The target is a stress-response A/B barrel domain-containing protein from Pseudonocardiaceae: MATYVQIFLRPLQARSVQSVVDEVGRAVGTQLLGDPAHLENSYVGVRDGTSVELFVDHGYEDDDDMPFSSHPYMLRFRTLKRDVADARAYMERTYAALKNTGNYSMFSTYDLQDLLHADTVAT

The starting binder is a 78-residue minibinder: SDDEAARQEFMELTGLDEDELFEFFREVMYERKLEEEARRGGRFRRFSEDEFDDDFEIDEEEYQAYLRVLLRNLKQNQ

A model of the two together, with the target as the first chain:
């Protein structure tokens, strides 16, 4: 299976989409670019052999203890050469950087099925 | 063609060979298809290797548009 890891985010204070995109870009280490050819709400980049894609509103429903619907931003990591361990390592670094901002309720998943990290903030 | 030149430049900048390039973009395009279907139906659908259809045909226009966005991103990181 080629599915990788994700980070889900909810800004704790109202912020523009571009402000979130810029901060996520700094956390992943590359400026994310809008993809006007696909779903206007997708921002993408590639760094260190890993493709990153930020969805502004993924639309997933809650599942088990994963509160997808209250965390509309999804950041997905996929290595260009299908190395899941590398994708996870990159996600872990990015997760730590985003957590350190203090700006987000957040959690991470493996293959949308397994909760890896949770730093969620109650509404 | 402009499309072929973009493919070659992407491979040069990423170090991917032809097979790796094809596999990466085929997988991305398939996942995008599944995500679009999930949004329209309101249902989450997980991507599964067992469900990856060998007959899946890449939409060439969508593929080229996505490749060009990633290529632009790579070039700004030069």
């Amino acid at each position: 299976m080629a599915t990788y890891v994700q980070i889900f985010l909810r800004p704790l204070q109202a912020r523009s989409v571009q402000s979130v995109v810029d901060e996520v870009g700094r956390a992943v280490g590359t400026q994310l670019l809008g993809d006007p050819a696909h779903l206007e709400n997708s921002y993408v980049g590639v760094r260190d052999g890993t493709s990153v894609e930020l969805f502004v509103d993924h639309g997933y429903e809650d599942d088990d203890d994963m509160p997808f619907s209250s965390h509309p931003y999804m950041l997905r990591f996929r290595t260009l050469k299908r190395d899941v361990a590398d994708a996870r390592a990159y996600m872990e670094r990015t997760y730590a950087a985003l957590k350190n901002t203090g700006n987000y309720s957040m959690f991470s998943t493996y293959d949308l099925q397994d909760l890896l990290h949770a730093d969620t903030v109650a509404t | 063609s402009d499309d072929e030149a973009a493919r070659q430049e992407f491979m040069e900048l990423t170090g991917l060979d032809e097979d790796e390039l094809f596999e990466f973009f085929r997988e991305v395009m398939y996942e995008r298809k599944l995500e679009e279907e999930a949004r329209r139906g309101g249902r989450f659908r997980r991507f599964s290797e067992d469900e990856f259809d060998d007959d899946f045909e890449i939409d060439e226009e969508e593929y080229q548009a996505y490749l060009r966005v990633l290529l632009r991103n790579l070039k700004q990181n030069q």

The site spans the target's strands and neighbouring loops. Binder helix 2 faces the target's R76, R78 and R82, the following loop reaches toward target Y60, and helix 3 lies along the target's T30, L33 and V44 to V46. Every structure and binding outcome here is a prediction, with no affinity measurement behind it. Each design changes the best binder so far, the incumbent, and is compared with it.

Would you keep or drop a design with F44I, S48W and N73V? In the binder's loop, F44 rests on target Y60 and L112 and S48 grazes target M1, while N73 in helix 3 hydrogen-bonds to target T30 and the backbone of Q31 and V46. Either way; predicted binding doesn't shift, and the incumbent stays. I44 keeps Y60, and W48 only brushes target Q113. V73 cannot make the old bonds, but it fits against target L33, G45 and V46, and binder N77 picks up the V46 backbone, perhaps compensating.

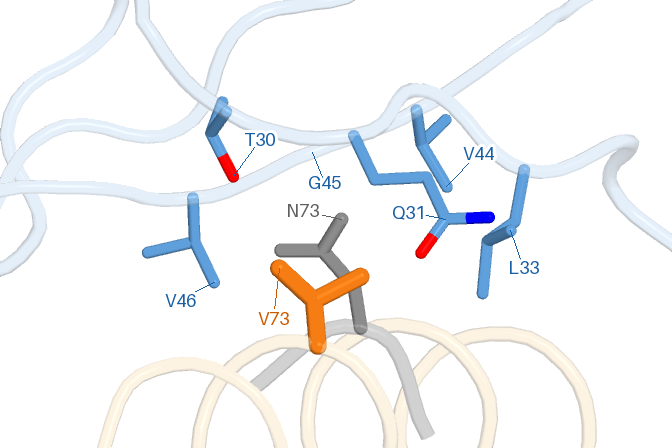
N73V beside target T30, L33 and V46, with the old side chain gray, the new one orange and target residues blue. Throughout, dashed lines are the polar contacts of just the one model drawn; a bond that most other predictions lack is treated as absent in the text.

What affinity change do you expect from E27G with F44R? Binder E27 forms salt bridges with target R78 and R82, and F44 leans on target Y60 and L112. None to speak of is predicted. Glycine gives up the bridges, while R44 pairs with target D63 and bonds to the L112 backbone, so loss and gain may cancel.

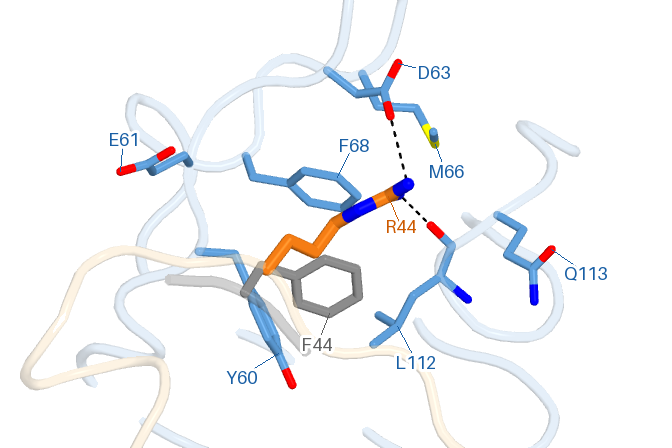
F44R among target Y60, D63, F68 and L112.

Is the N77Q design a stronger or weaker binder than the incumbent? N77, at the end of helix 3, hydrogen-bonds to target T30. Stronger, by prediction, and it becomes the incumbent. Q77 keeps T30 and also bonds to the backbone of target V46, probably because an extra methylene lets the same amide reach farther.

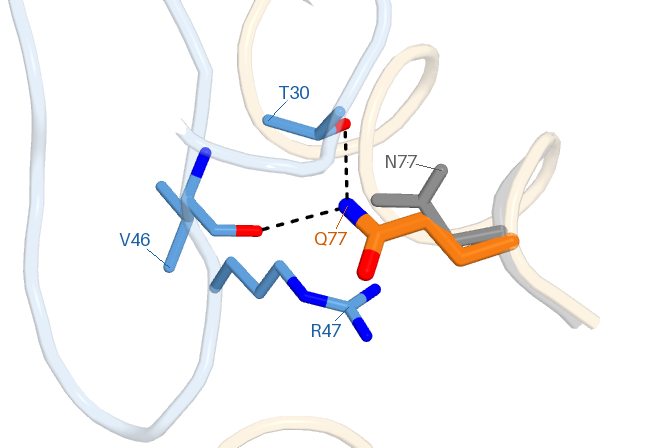
N77Q with target T30, V46 and R47.

Do T14E, R32Y and N73W compromise recognition of the target? T14 in helix 1 touches target L80, R32 pairs with target E53, and N73 bonds to target T30 and nearby backbone. Yes, predicted recognition is severely compromised, and the design is discarded. No reliable arrangement of the complex emerges. Tryptophan may be too bulky for the space asparagine occupies, but any of the changes could be responsible.

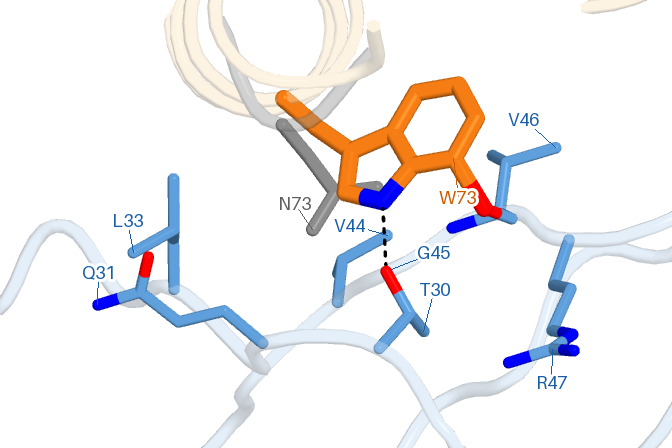
N73W near target T30, L33, G45 and V46.

Is complex formation favoured or disfavoured by Y30K, E31R and Y66F? In helix 2, Y30 has no lasting target contact and E31 engages target Y4 and R78; in helix 3, Y66 sits on target V44. Strongly favoured in the model, so all three carry forward. R31 lies along target Y4 and R76 and forms a salt bridge with D111, while binder E27 takes up target R78. K30 stays clear of the target, and F66 keeps V44. Reaching D111 may outweigh the repulsion from R76, though no change is tested alone.

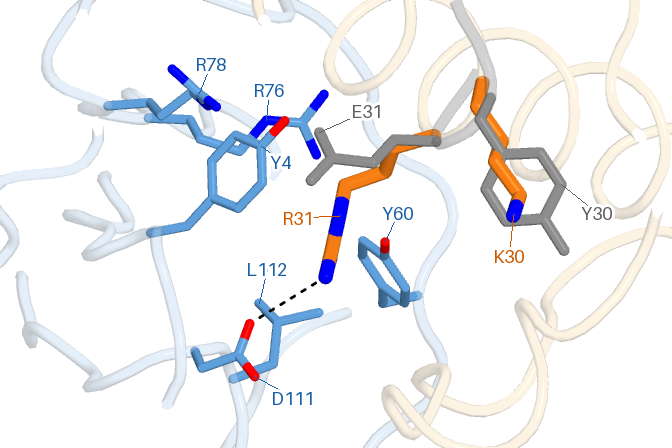
E31R and Y30K, with target Y4, R76, R78 and D111.

Would you keep or drop R32N with S48R? Binder R32 now bridges to target D35 and E53 and bonds to S42, whereas S48 has no consistent partner. Keep it; predicted binding improves, giving a new incumbent. N32 hydrogen-bonds to target E53 and R76 and touches F55, and R48 remains unengaged. An amide both donates and accepts hydrogen bonds, which may suit a spot between opposite charges, but R48 could contribute too.

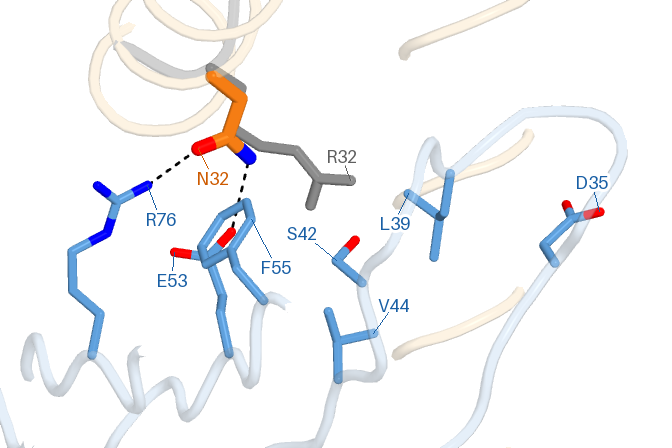
R32N among target D35, E53, F55 and R76.

What happens to affinity with R43Q and Q77W? The loop's R43 bonds to the backbone of target Y60 and touches E61 and S69; Q77 bonds to target T30 and V46. A large decrease is predicted, so the incumbent stands. The model cannot place this binder with confidence. Losing the amide at 77 and shortening the side chain at 43 are both plausible causes.

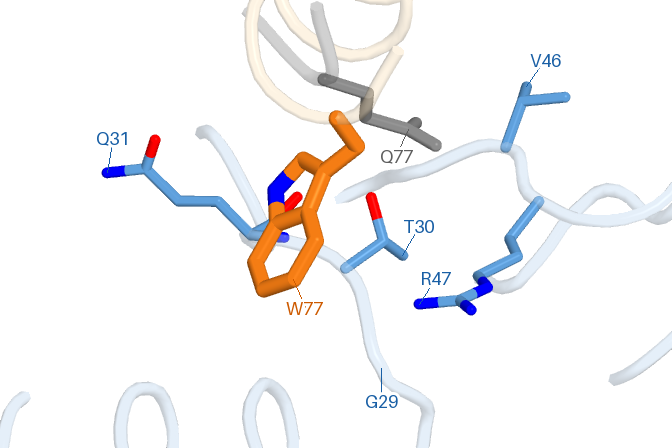
Q77W near target T30, V46 and R47.

Does N73T make a stronger or weaker binder? N73 still bonds to target T30 and the backbone of Q31 and V46. Neither; it is predicted to be about on par, and N73 stays. T73 retains the V46 bond and contact with target L33 and G45, while binder Q76 bonds to target Q31. Taken with the valine design, this suggests that a compact fit matters more than the full set of bonds.

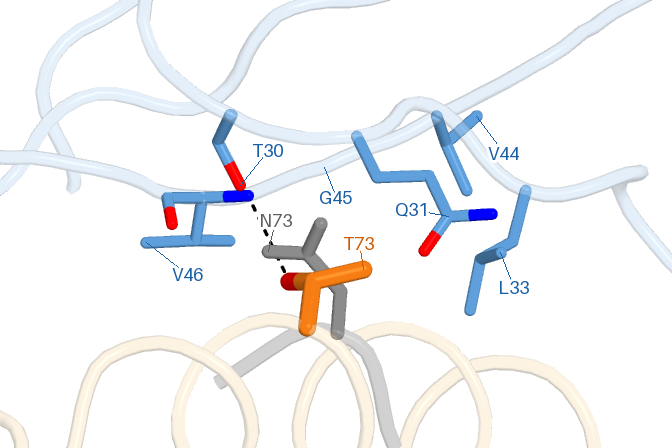
N73T with target T30, Q31, L33, G45 and V46.

Does F44N compromise recognition? In the incumbent, binder F44 lies across target H58, G59 and Y60, and its backbone pairs with that of G59 and E61. Yes, the predicted damage is large, and F44 stays. N44 keeps Y60 and bonds to the E61 backbone, but the backbone pairing goes and binder R43 loses its bond to Y60. The ring probably holds the two loops in register. Isoleucine and arginine were tolerated earlier, but alongside other changes and in a loop that sat differently.

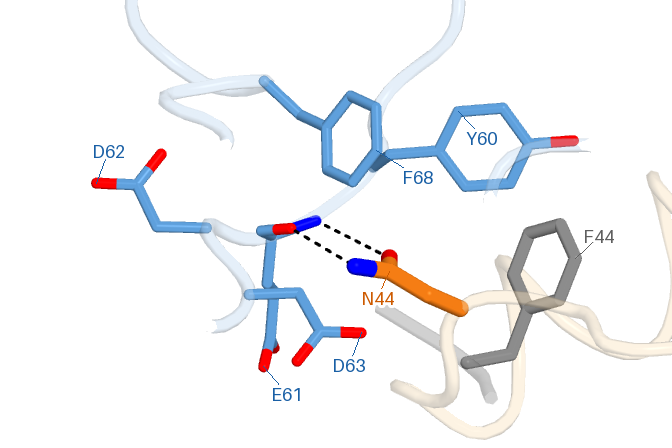
F44N near target Y60, E61 and D63, with the old binder laid onto the new pose.

Is the complex favoured or disfavoured when E23D joins F44N? E23 in helix 2 pairs with target R82, and F44 covers target H58 to Y60. Strongly disfavoured in the prediction, so neither is adopted. The shorter D23 hardly reaches R82, and binder R43 again lets go of the target loop. F44N alone is enough for a large loss, which leaves the cost of E23D unclear.

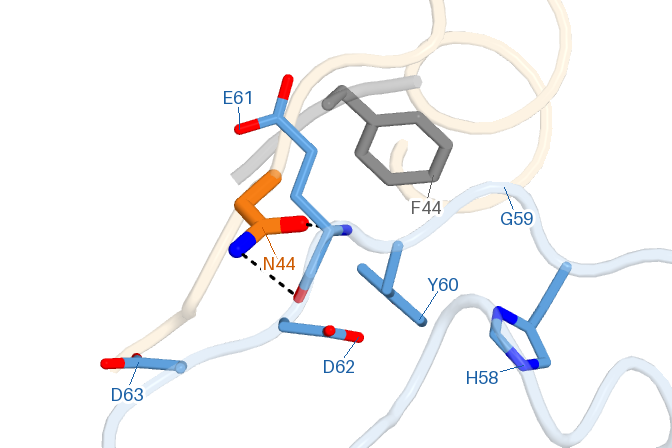
F44N beside target H58, G59, Y60 and E61.

Would you keep or drop E23D, N73T and Q76L together? Binder E23 bridges to target R82, N73 bonds around target T30, and Q76 rests on target L33. Drop it; predicted binding suffers. D23 loses its partner, T73 keeps the bond to target V46, and L76 moves over to target Q31. Since N73T alone was neutral, suspicion falls on the other changes or on the combination.

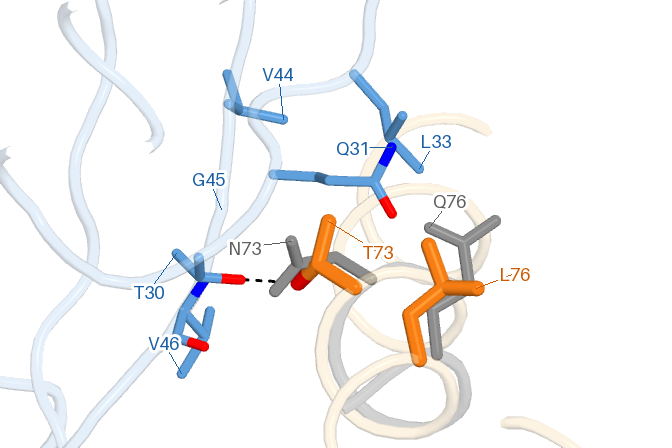
N73T and Q76L with target T30, Q31, L33 and V46.

What affinity change follows from F44N, R46P and L70A? Binder F44 covers target H58 to Y60; R46 touches target Y60, F68 and L112 and pairs with D63; L70 lies along target V44 to V46. A steep decrease is computed, and the incumbent holds. N44 and A70 scarcely meet the target, and P46 keeps Y60 and L112 but cannot form the salt bridge. With F44N present, we cannot say how much the others add.

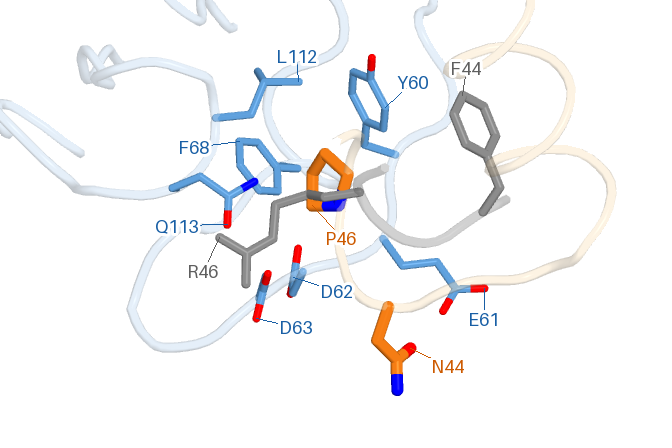
R46P and F44N among target Y60, D63, F68 and L112.

Is the L74M design stronger or weaker? L74 in helix 3 sits against target V46. Neither; the prediction puts it level with the incumbent, which stays. M74 makes the same contact, so a similarly sized hydrophobic side chain seems to serve equally well.

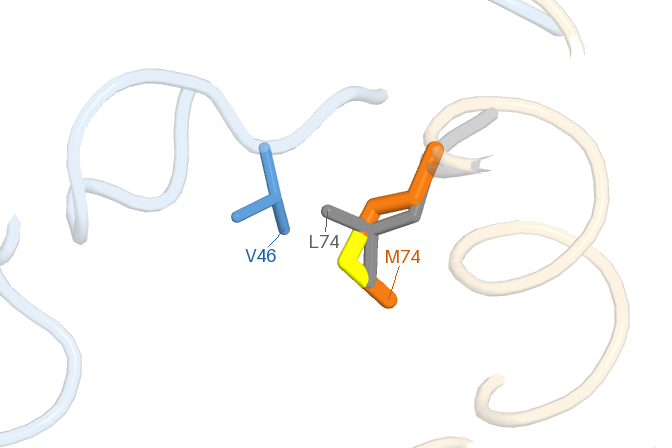
L74M next to target V46.

Does V28T compromise recognition? V28 in helix 2 only skims target Y4, E53 and R78. Yes, the model finds it compromised, and valine remains. T28 is just as lightly engaged, but binder R31 loses target R76 and N32 loses its bond to target E53. Threonine's own contacts explain little; its hydroxyl or its weaker helix preference may unsettle these neighbours.

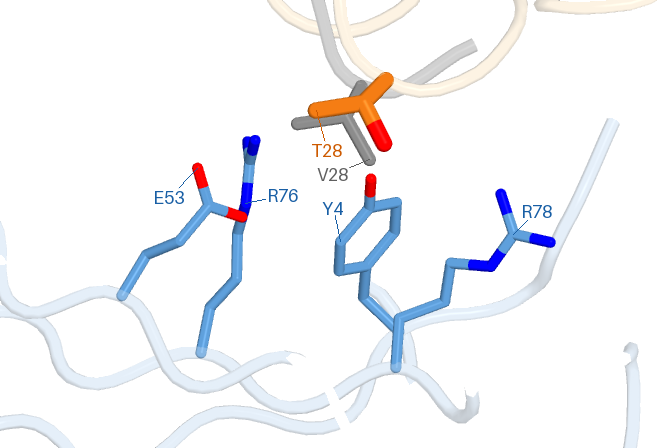
V28T with target Y4, E53, R76 and R78.

Do R43N and F44T favour or disfavour the complex? Between them, binder R43 and F44 hold target H58 to E61 and touch S69. The complex is predicted to be heavily disfavoured, and both are rejected. N43 finds no stable partner, T44 merely grazes E61, and binder R46 slips off target Y60. Short polar side chains appear unable to secure this loop.

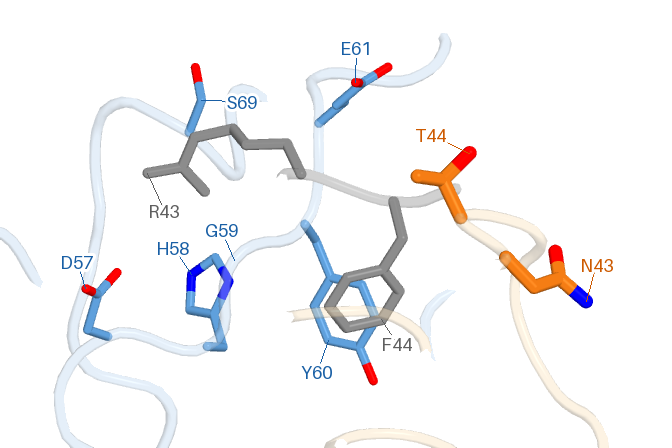
F44T and R43N near target H58, Y60, E61 and S69.

Would you keep or drop L70I with R72L? In helix 3, L70 contacts target V44, G45 and V46, and R72 leans on target L33. Drop it; predicted binding suffers greatly. I70 loses G45, and L72 is nearly out of reach of L33. Isoleucine's branching may fit the strand less well, but these small contact losses do not account for so large a fall.

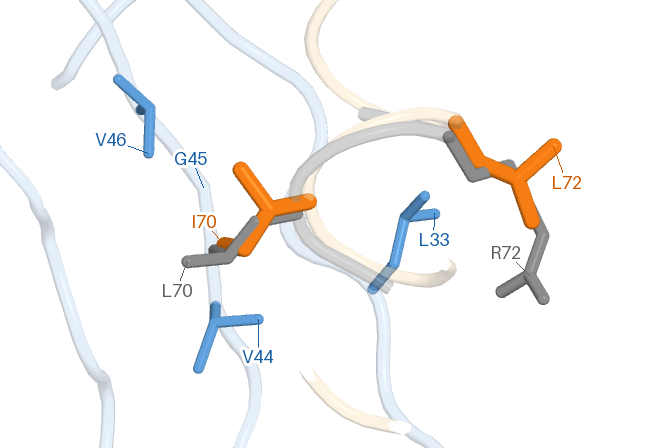
L70I and R72L with target L33, V44, G45 and V46.

What do E20W, R31Y and V69W do to affinity? Binder E20 touches target K81, R31 pairs with target D111, and V69 nestles among target L33, D35, L39 and V44. The model expects a large decrease, so nothing carries forward. No dependable binding geometry is found. Crowding at 69 and the loss of charge at 31 are candidates, though neither is isolated.

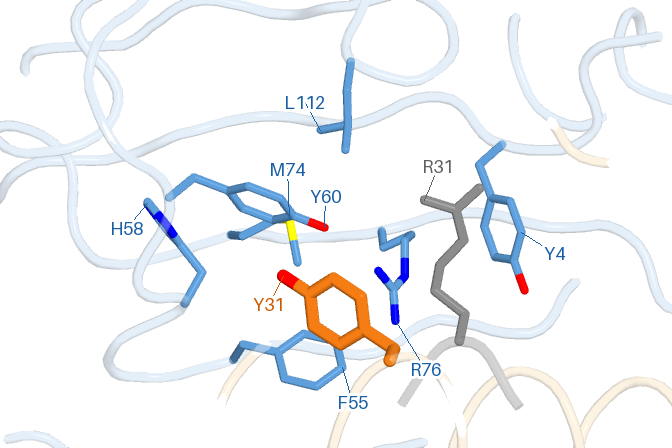
R31Y near target Y4, Y60 and R76, with the variant laid onto the earlier design's pose.

Do E35N, F44L and E49Q give a stronger or weaker binder? Binder E35 bonds to target Y60 and pairs with R76, F44 spans target H58 to Y60, and E49 sits near the like charge of target D111. Much weaker, by prediction, and the incumbent stays. N35 loses both bonds, while L44 keeps G59 and Y60 but loses H58 and the backbone pairing. Q49 removes a repulsion, apparently without making up for these losses.

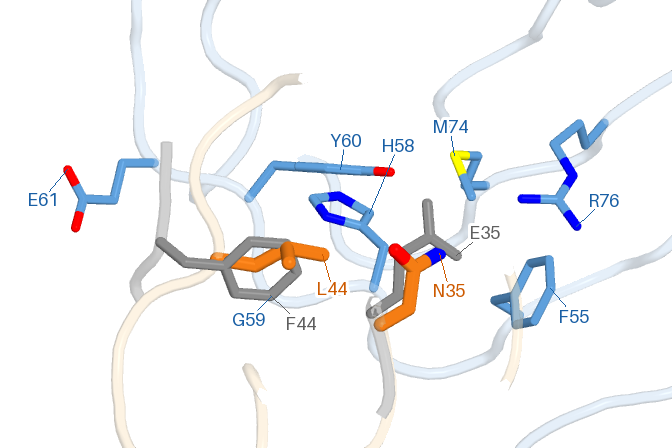
F44L and E35N among target H58, G59, Y60 and R76.

The best design overall carries Y30K, E31R, R32N, S48R, Y66F and N77Q. It is predicted to bind far better than the start, with a confidently modelled interface: SDDEAARQEFMELTGLDEDELFEFFREVMKRNKLEEEARRGGRFRRFREDEFDDDFEIDEEEYQAFLRVLLRNLKQQQ

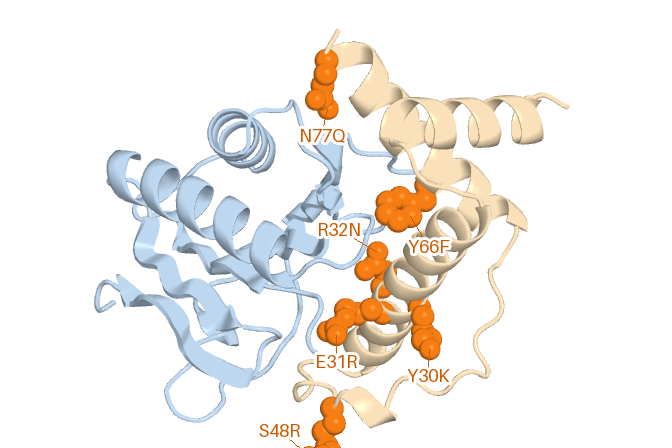
The final complex, with the target pale blue, the binder pale orange and side chains that differ from the start as orange spheres.

So what does this target want? Along binder helix 2, the predictions favour glutamates at 23, 27 and 35 facing the target's arginines, arginine at 31 reaching target D111, and asparagine at 32 between target E53 and R76, though this evidence comes from combined changes. In the binder's loop they favour phenylalanine at 44 against target H58 to Y60, flanked by arginines at 43 and 46. Along helix 3 they favour hydrophobic side chains at 66, 69, 70 and 74 over the target's V44 to V46, a compact residue at 73, and glutamine at 77 to reach target T30 and the V46 backbone.

The predictions argue most directly against asparagine at binder position 44 and threonine at 28. Less certainly, they discourage shortening the side chains at 23, 35 and 43, and placing tryptophan at 69, 73 or 77.